Client: The target is acyl carrier protein from Pedobacter, with this sequence: MPELNNTEIIELLRAKIADHVKIEIDQVDPARNLDEIGLSSLQAVIISGELEDVLEVEIDPMIMFENKTINEVAEKIMQLTNG

The starting minibinder is: SLKIKREVLKLLKELRPDIKEMLREGKSIDDIIDYLKNTKSIVEEIKKKSKDKEFYSEKIDELDDQIDYLKWLKKNGKEVPESELFKPHDHKNQ

Structure prediction before any mutation:
Amino acid sequence: MPELNNTEIIELLRAKIADHVKIEIDQVDPARNLDEIGLSSLQAVIISGELEDVLEVEIDPMIMFENKTINEVAEKIMQLTNG
Amino acid sequence: SLKIKREVLKLLKELRPDIKEMLREGKSIDDIIDYLKNTKSIVEEIKKKSKDKEFYSEKIDELDDQIDYLKWLKKNGKEVPESELFKPHDHKNQ
Repeated sequence: MPELNNTEIIELLRAKIADHVKIEIDQVDPARNLDEIGLSSLQAVIISGELEDVLEVEIDPMIMFENKTINEVAEKIMQLTNG
Repeated sequence: SLKIKREVLKLLKELRPDIKEMLREGKSIDDIIDYLKNTKSIVEEIKKKSKDKEFYSEKIDELDDQIDYLKWLKKNGKEVPESELFKPHDHKNQ
């Protein structure tokens, strides 16, 4: 079971978002609002499910809508993996 | 309500794994289209009873987009590219 630190979770999110939106990973600023990056509502839900598979934890997909940035989402995910 | 939103999101996050399984089982592109249409219908019925219609409309629009993409693949004799499901598609610009 992989335990990822905060930086690794951020990089995982950046990679998933870049892949789904079809932009370069260096265009995915973890401090920028997700809707400004171009991530769609359905893509966010799909990514939450992919994160569950990688991290082997249950993730409430609402965290993708209750948090504005990758940094904030990563913090919530860290709470799930550490709790 | 938040509980209903979570149930809808649980349904939607299974879309890619479910389609991958259908493809593995040899299901047709029409079967996949019907699956997405059925999912859309469920979300539409929930939207009718909801105060937060935009939350559901965004997902319905994306489901329509994916359905249109699959119809385009079928019309053009293309196989379903598993890795491109629910990503931006260039077919609208062609």

Consultant: The structures here are models, and every effect on binding is a prediction from them, not a measurement.

Client: What does Leu9Ser do in the binder's first helix?

Consultant: Predicted binding is far weaker. Leu9 nestles among the target's Val45, Pro61, Met62 and Phe65, and with serine the model finds no reliable way to dock the binder. A small polar side chain probably cannot cover this hydrophobic patch. The starting design remains the current lead.

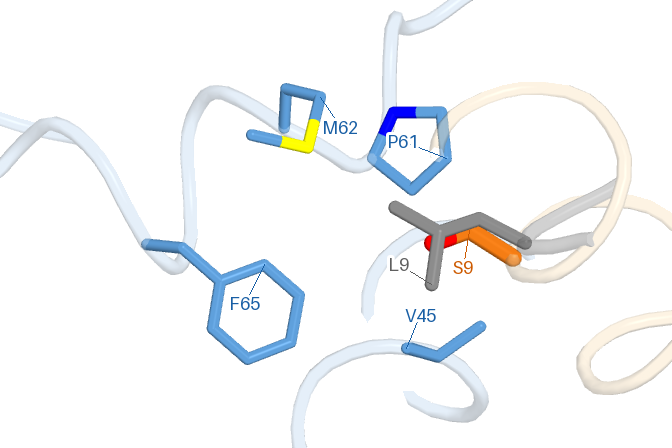
Leu9Ser is overlaid on the earlier pose, with the old side chain gray, the new one orange, and target residues Val45, Pro61, Met62 and Phe65 blue. Dashes in these pictures mark polar contacts in a single prediction; the text counts only contacts that most of the models share.

Client: And Arg16Tyr, further along that helix?

Consultant: Predicted affinity is about the same, so arginine stays. Arg16 lies against the target's Ile46 and forms a salt bridge with its Glu50. Tyrosine keeps only the Ile46 contact, while the binder's Lys13 gains a hydrogen bond to the target's Ile59 backbone. The salt bridge may be dispensable, or its loss may be offset.

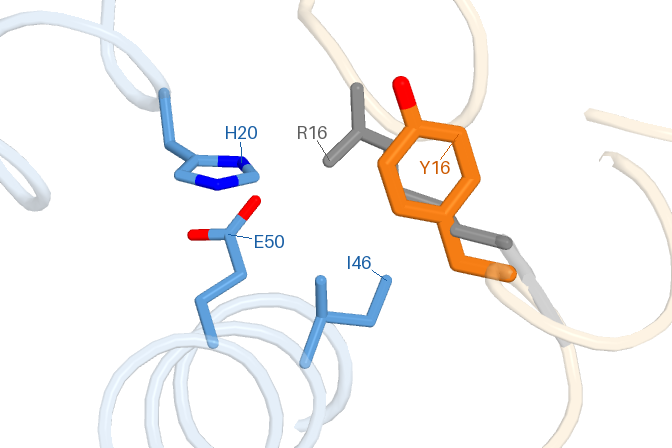
Arg16Tyr is shown with the target's His20, Ile46 and Glu50.

Client: How does Phe86Arg fare, in the loop near the binder's C-terminus?

Consultant: This mutant is much less likely to bind, by the model, and is dropped. Phe86 rests on the target's Leu42 and Ile46, and its backbone hydrogen-bonds to Gln43. Arginine yields no dependable bound arrangement, plausibly because a charged group is a poor substitute for a ring on that nonpolar surface.

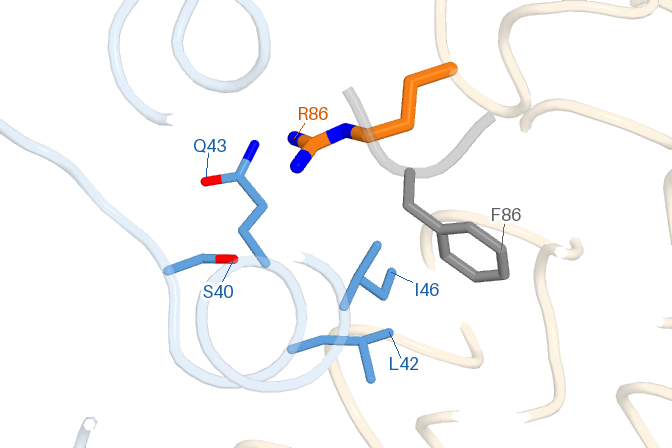
Phe86Arg is overlaid on the earlier pose beside the target's Ser40, Leu42, Gln43 and Ile46.

Client: What about Leu9Ile?

Consultant: The predicted effect is strongly negative, and leucine is retained. Where Leu9 reaches the target's Val45, Pro61, Met62 and Phe65, the isoleucine mutant cannot be placed with any certainty. Hydrophobicity alone seems insufficient. Isoleucine branches closer to the backbone, which may spoil the fit.

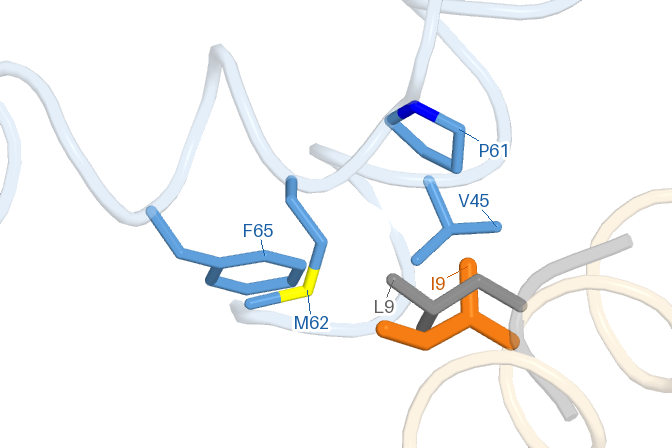
Leu9Ile appears with the target's Val45, Pro61, Met62 and Phe65.

Client: What happens with Lys59Leu, in the binder's third helix?

Consultant: Predicted affinity is higher, and this mutant becomes the current lead. Lysine hydrogen-bonds to the target's Ser41, whereas leucine sits against both Ser41 and Leu42, so a nonpolar side chain appears to suit this stretch of target helix.

Other shifts may contribute. The binder's Lys10 and Phe55 reach the target's Pro61 and Phe65, respectively, and its Lys13 bonds to the target's Ile59 backbone. Some contacts lapse, including that of binder Arg16 with target Ile46.

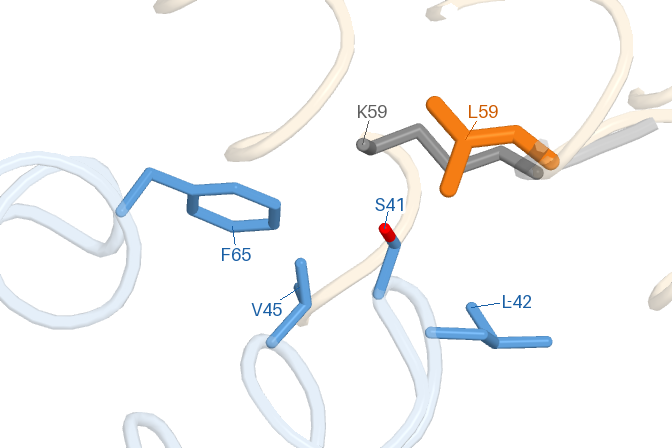
Lys59Leu is drawn with the target's Ser41, Leu42, Val45 and Phe65.

Client: How does Leu9Met/Phe86Leu compare with that lead?

Consultant: Predicted binding is weaker, so neither replacement is kept. In the first helix, Met9 still meets the target's Val45, Pro61 and Met62 but misses Phe65. In the loop, Leu86 holds the target's Ile46 but gives up Leu42. Thinner hydrophobic coverage is a likely cause, though this mutant cannot show how much each replacement costs.

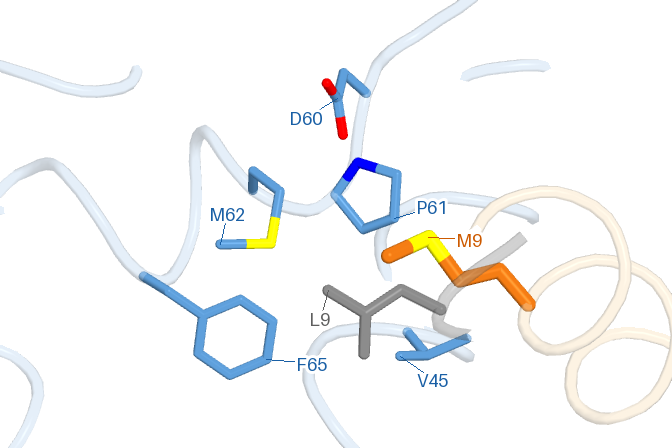
The Leu9Met replacement is shown with the target's Val45, Asp60, Pro61, Met62 and Phe65.

Client: And Phe86Lys?

Consultant: It is expected to reduce affinity sharply, and the lead stands. The ring's contacts with the target's Leu42 and Ile46 vanish, and lysine finds no lasting partner. The binder's Leu12 and Leu59 also leave Leu42, and its Glu84 loses a salt bridge to the target's Lys22. With arginine and leucine also absent from any improved mutant, the large nonpolar ring looks like an anchor for this region.

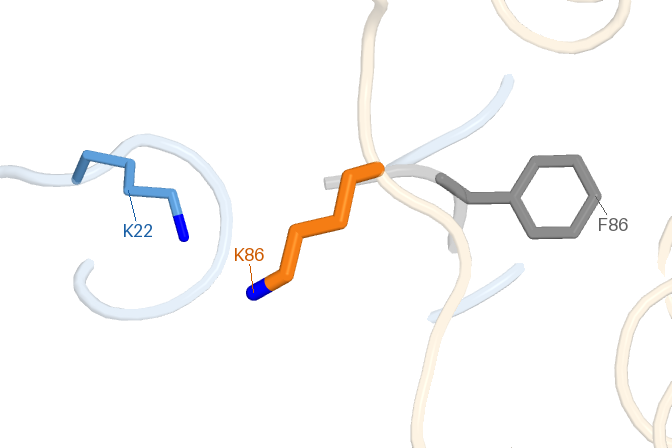
Phe86Lys is shown with the target's Lys22, with the old binder superimposed on the new pose.

Client: What does Leu2Ala do, at the start of the first helix?

Consultant: The predicted effect is neutral, and Leu2 stays. Leucine contacts the target's Met62, while the shorter alanine has no consistent contact. That interaction apparently adds little, perhaps because the binder's Leu9 also covers Met62.

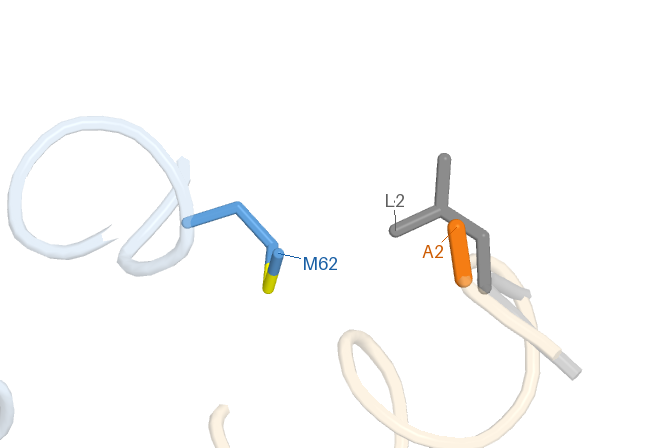
Leu2Ala appears beside the target's Met62.

Client: What about Lys87Tyr, in the binder's loop?

Consultant: Predicted binding is essentially unchanged, so it is not adopted. Lys87 forms a salt bridge with the target's Asp19 and touches His20 and Lys22, the last of which shares its positive charge. Tyrosine lies against the same residues and hydrogen-bonds to Asp19 and His20. The new bonds and the relief of repulsion may roughly balance the lost salt bridge.

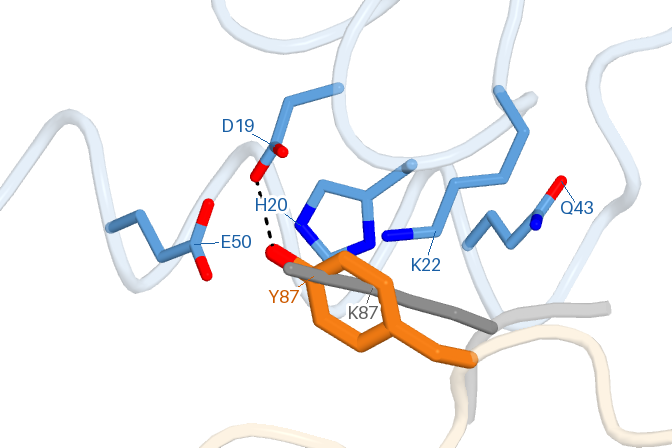
Lys87Tyr is drawn with the target's Asp19, His20, Lys22, Gln43 and Glu50.

Client: And next door, Pro88Lys?

Consultant: This replacement is expected to enhance affinity, and it joins Lys59Leu in the current lead. Proline contacts only the target's Lys22. Lysine reaches Val21 as well, and its backbone hydrogen-bonds to the backbone of the target's His20. Proline lacks an amide hydrogen and restricts the chain, so the benefit may come more from freeing the backbone than from adding a charge.

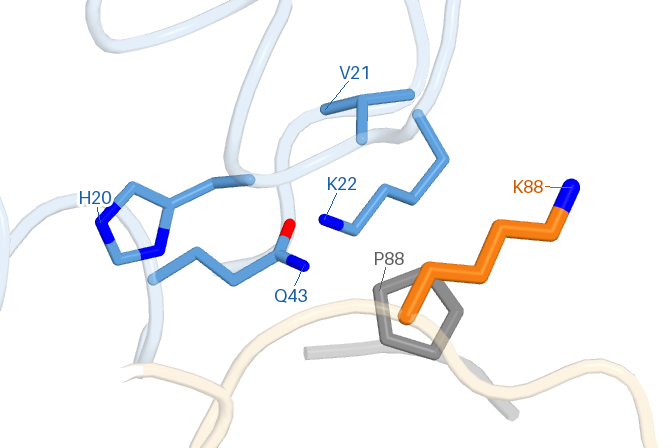
Pro88Lys is shown with the target's His20, Val21, Lys22 and Gln43.

Client: Back in the first helix, how does Lys13Trp do?

Consultant: Predicted affinity is far lower, and lysine is kept. Lys13 lies over the target's Gly49, forms a salt bridge with Glu52 and hydrogen-bonds to the Ile59 backbone. Tryptophan spreads across the target's Val45, Ser48, Gly49, Glu52 and Pro61 and bonds to the Val45 backbone. The broader footprint apparently cannot make up for lysine's charge pairing and its bond to Ile59.

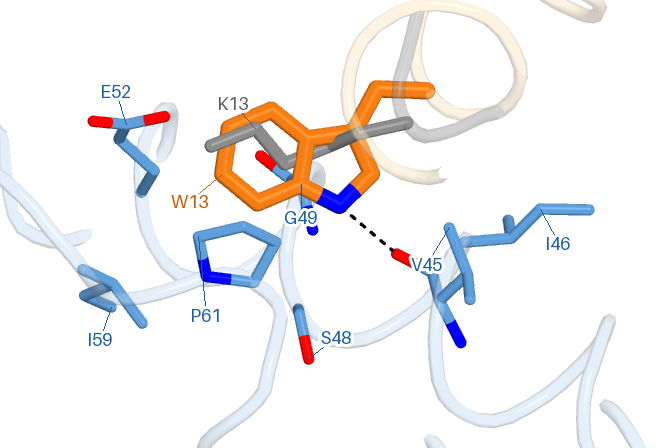
Lys13Trp appears among the target's Val45, Ile46, Ser48, Gly49, Glu52, Ile59 and Pro61.

Client: What is the effect of Glu62Phe, in the third helix?

Consultant: By the model, this mutant is far less likely to bind, so it is set aside. Glu62 hydrogen-bonds to the target's Ser40 and contacts Leu42. Phenylalanine touches both, plus Gln43, but cannot make that bond. Across the interface, the binder's Lys13 loses its bond to the target's Ile59, and other contacts come and go. The bulky ring may push the binder out of its preferred position.

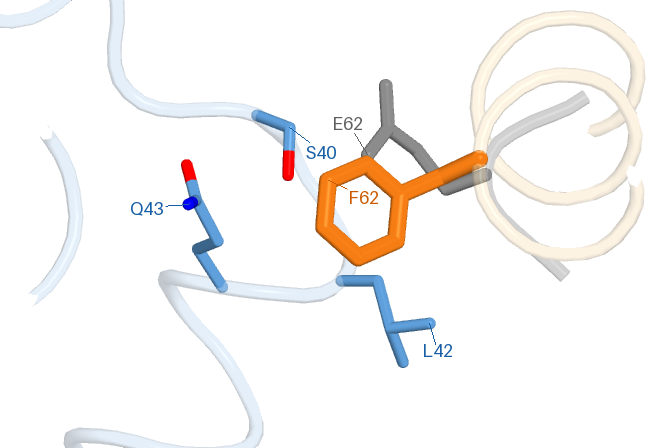
Glu62Phe is drawn with the target's Ser40, Leu42 and Gln43.

Client: And Leu15Val, in the first helix?

Consultant: The predicted effect is negative, and Leu15 remains. Leucine only grazes the target's Leu42, and valine makes no persistent contact, so the contacts do not readily explain the result. Valine's lower preference for helices is one possibility.

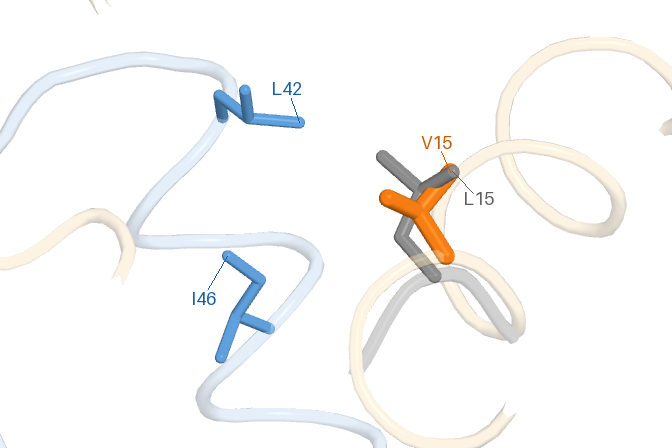
Leu15Val is shown near the target's Leu42 and Ile46.

Client: What about Leu2Asn?

Consultant: Predicted affinity hardly moves, and the lead is unchanged. In this lead Leu2 just brushes the target's Met62, and asparagine makes similarly faint contact with Met62 and Glu66. Together with the alanine mutant, this suggests a tolerant position at the edge of the interface.

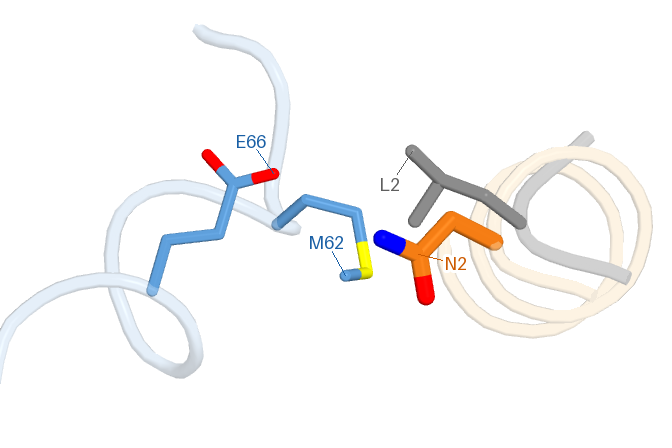
Leu2Asn appears with the target's Met62 and Glu66.

Client: How does Lys88Trp fare in the loop?

Consultant: It is about as likely to bind as the current lead, by the model, so Lys88 stays. Tryptophan preserves the backbone bond with the target's His20 and the contacts with Val21 and Lys22. That such different side chains behave alike supports the idea that the backbone is what matters here.

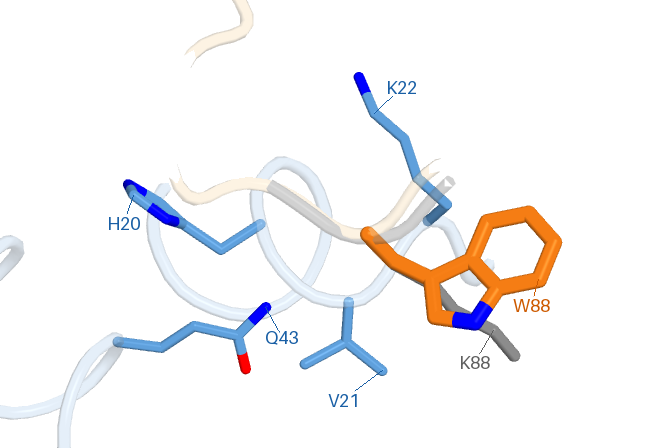
Lys88Trp is drawn with the target's His20, Val21, Lys22 and Gln43.

Client: What does Leu12Met do in the first helix?

Consultant: Predicted binding is much weaker, and the replacement is rejected. Leu12 sits against the target's Leu42, and methionine extends to Val45 too. However, the binder's Phe55 loses the target's Phe65, and its Leu59 loses the target's Leu42. The longer side chain may disturb how the third helix settles, although the contacts only partly explain so large a drop.

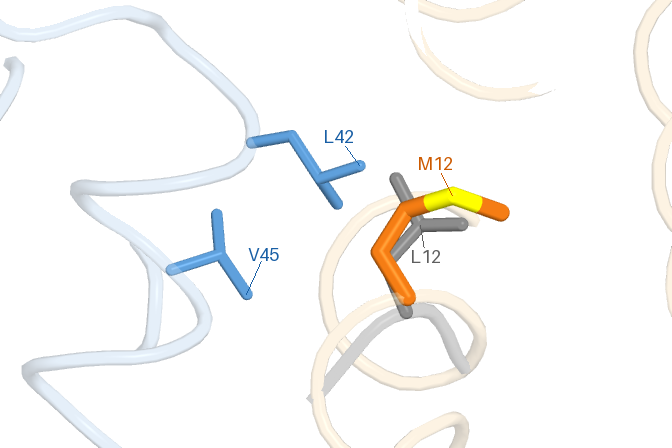
Leu12Met is shown with the target's Leu42 and Val45.

Client: And Leu9Met on its own?

Consultant: It is expected to reduce affinity, so Leu9 is retained. Like leucine, methionine here reaches the target's Val45, Pro61, Met62 and Phe65, though the binder's Lys10 loses touch with Pro61. Its flexible chain may fit less snugly. This replacement could therefore account for at least some of the predicted loss in Leu9Met/Phe86Leu, leaving the cost of Phe86Leu uncertain.

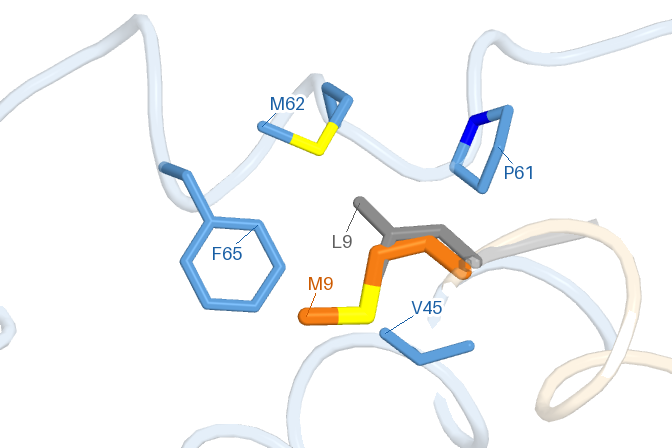
Leu9Met appears with the target's Val45, Pro61, Met62 and Phe65.

Client: What about Arg16Leu/Glu62Gly, in the first and third helices?

Consultant: Predicted binding is stronger, and both replacements enter the current lead. Leu16 trades arginine's salt bridge with the target's Glu50 for packing against Ile46 and Glu50. Gly62 gives up the hydrogen bond to the target's Ser40 and only skims Leu42. Among other shifts, the binder's Phe86 gains a backbone bond to the target's His20, while its Leu59 leaves the target's Leu42.

Leucine may cover Ile46 better, and glycine may leave room where phenylalanine seems to crowd. Neither replacement appears alone, so neither can be given the credit.

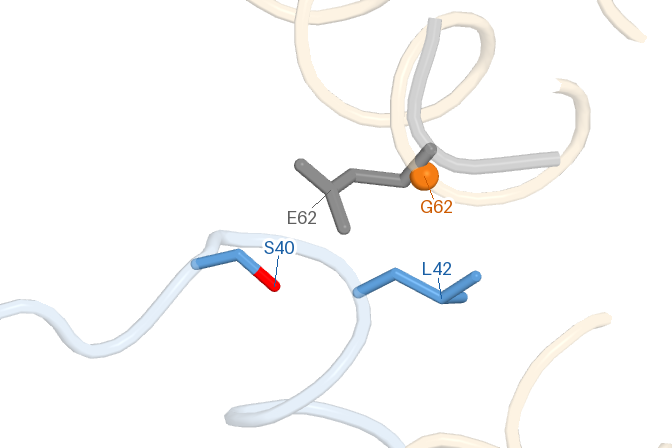
The Glu62Gly replacement is drawn with the target's Ser40 and Leu42.

Client: Which design is best overall?

Consultant: The one carrying Arg16Leu/Lys59Leu/Glu62Gly/Pro88Lys, whose predicted affinity is far higher than the starting design's and whose interface is modeled with confidence. Its sequence is: SLKIKREVLKLLKELLPDIKEMLREGKSIDDIIDYLKNTKSIVEEIKKKSKDKEFYSELIDGLDDQIDYLKWLKKNGKEVPESELFKKHDHKNQ

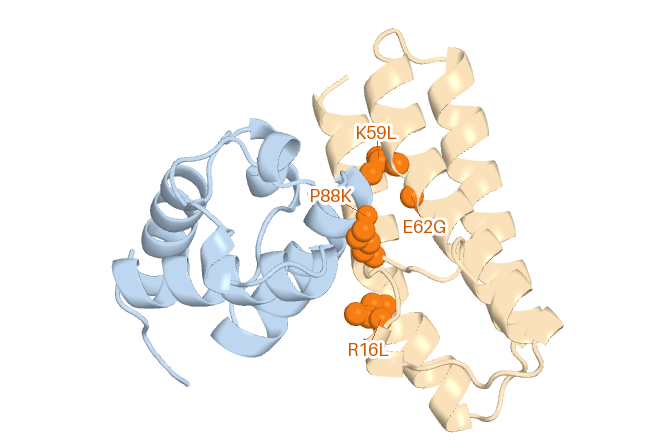
The whole final complex shows the target in pale blue and the binder in pale orange, with side chains that differ from the start as orange spheres.

Client: What does this target want from a binder?

Consultant: The predictions favor closely fitted hydrophobic side chains. The binder's Leu9 covers the target's Val45, Pro61, Met62 and Phe65 region, its Leu12 meets the target's Leu42, and its Phe86 spans the target's Leu42 and Ile46. Alongside them, the predictions favor lysine at binder position 13, paired with the target's Glu52 and Ile59 backbone.

They also favor leucine over lysine at binder position 59, a residue at 88 whose backbone can bond to the target's His20, and leucine at 16 combined with glycine at 62. Binder positions 2 and 87 tolerate the replacements tried.

In the binder, the predictions argue against serine at 9, positive charge at 86, bulky aromatics at 13 or 62, and valine at 15. Even conservative replacements of Leu9 or Leu12 lower predicted affinity, and a side chain that touches more of the target does not necessarily fit it better.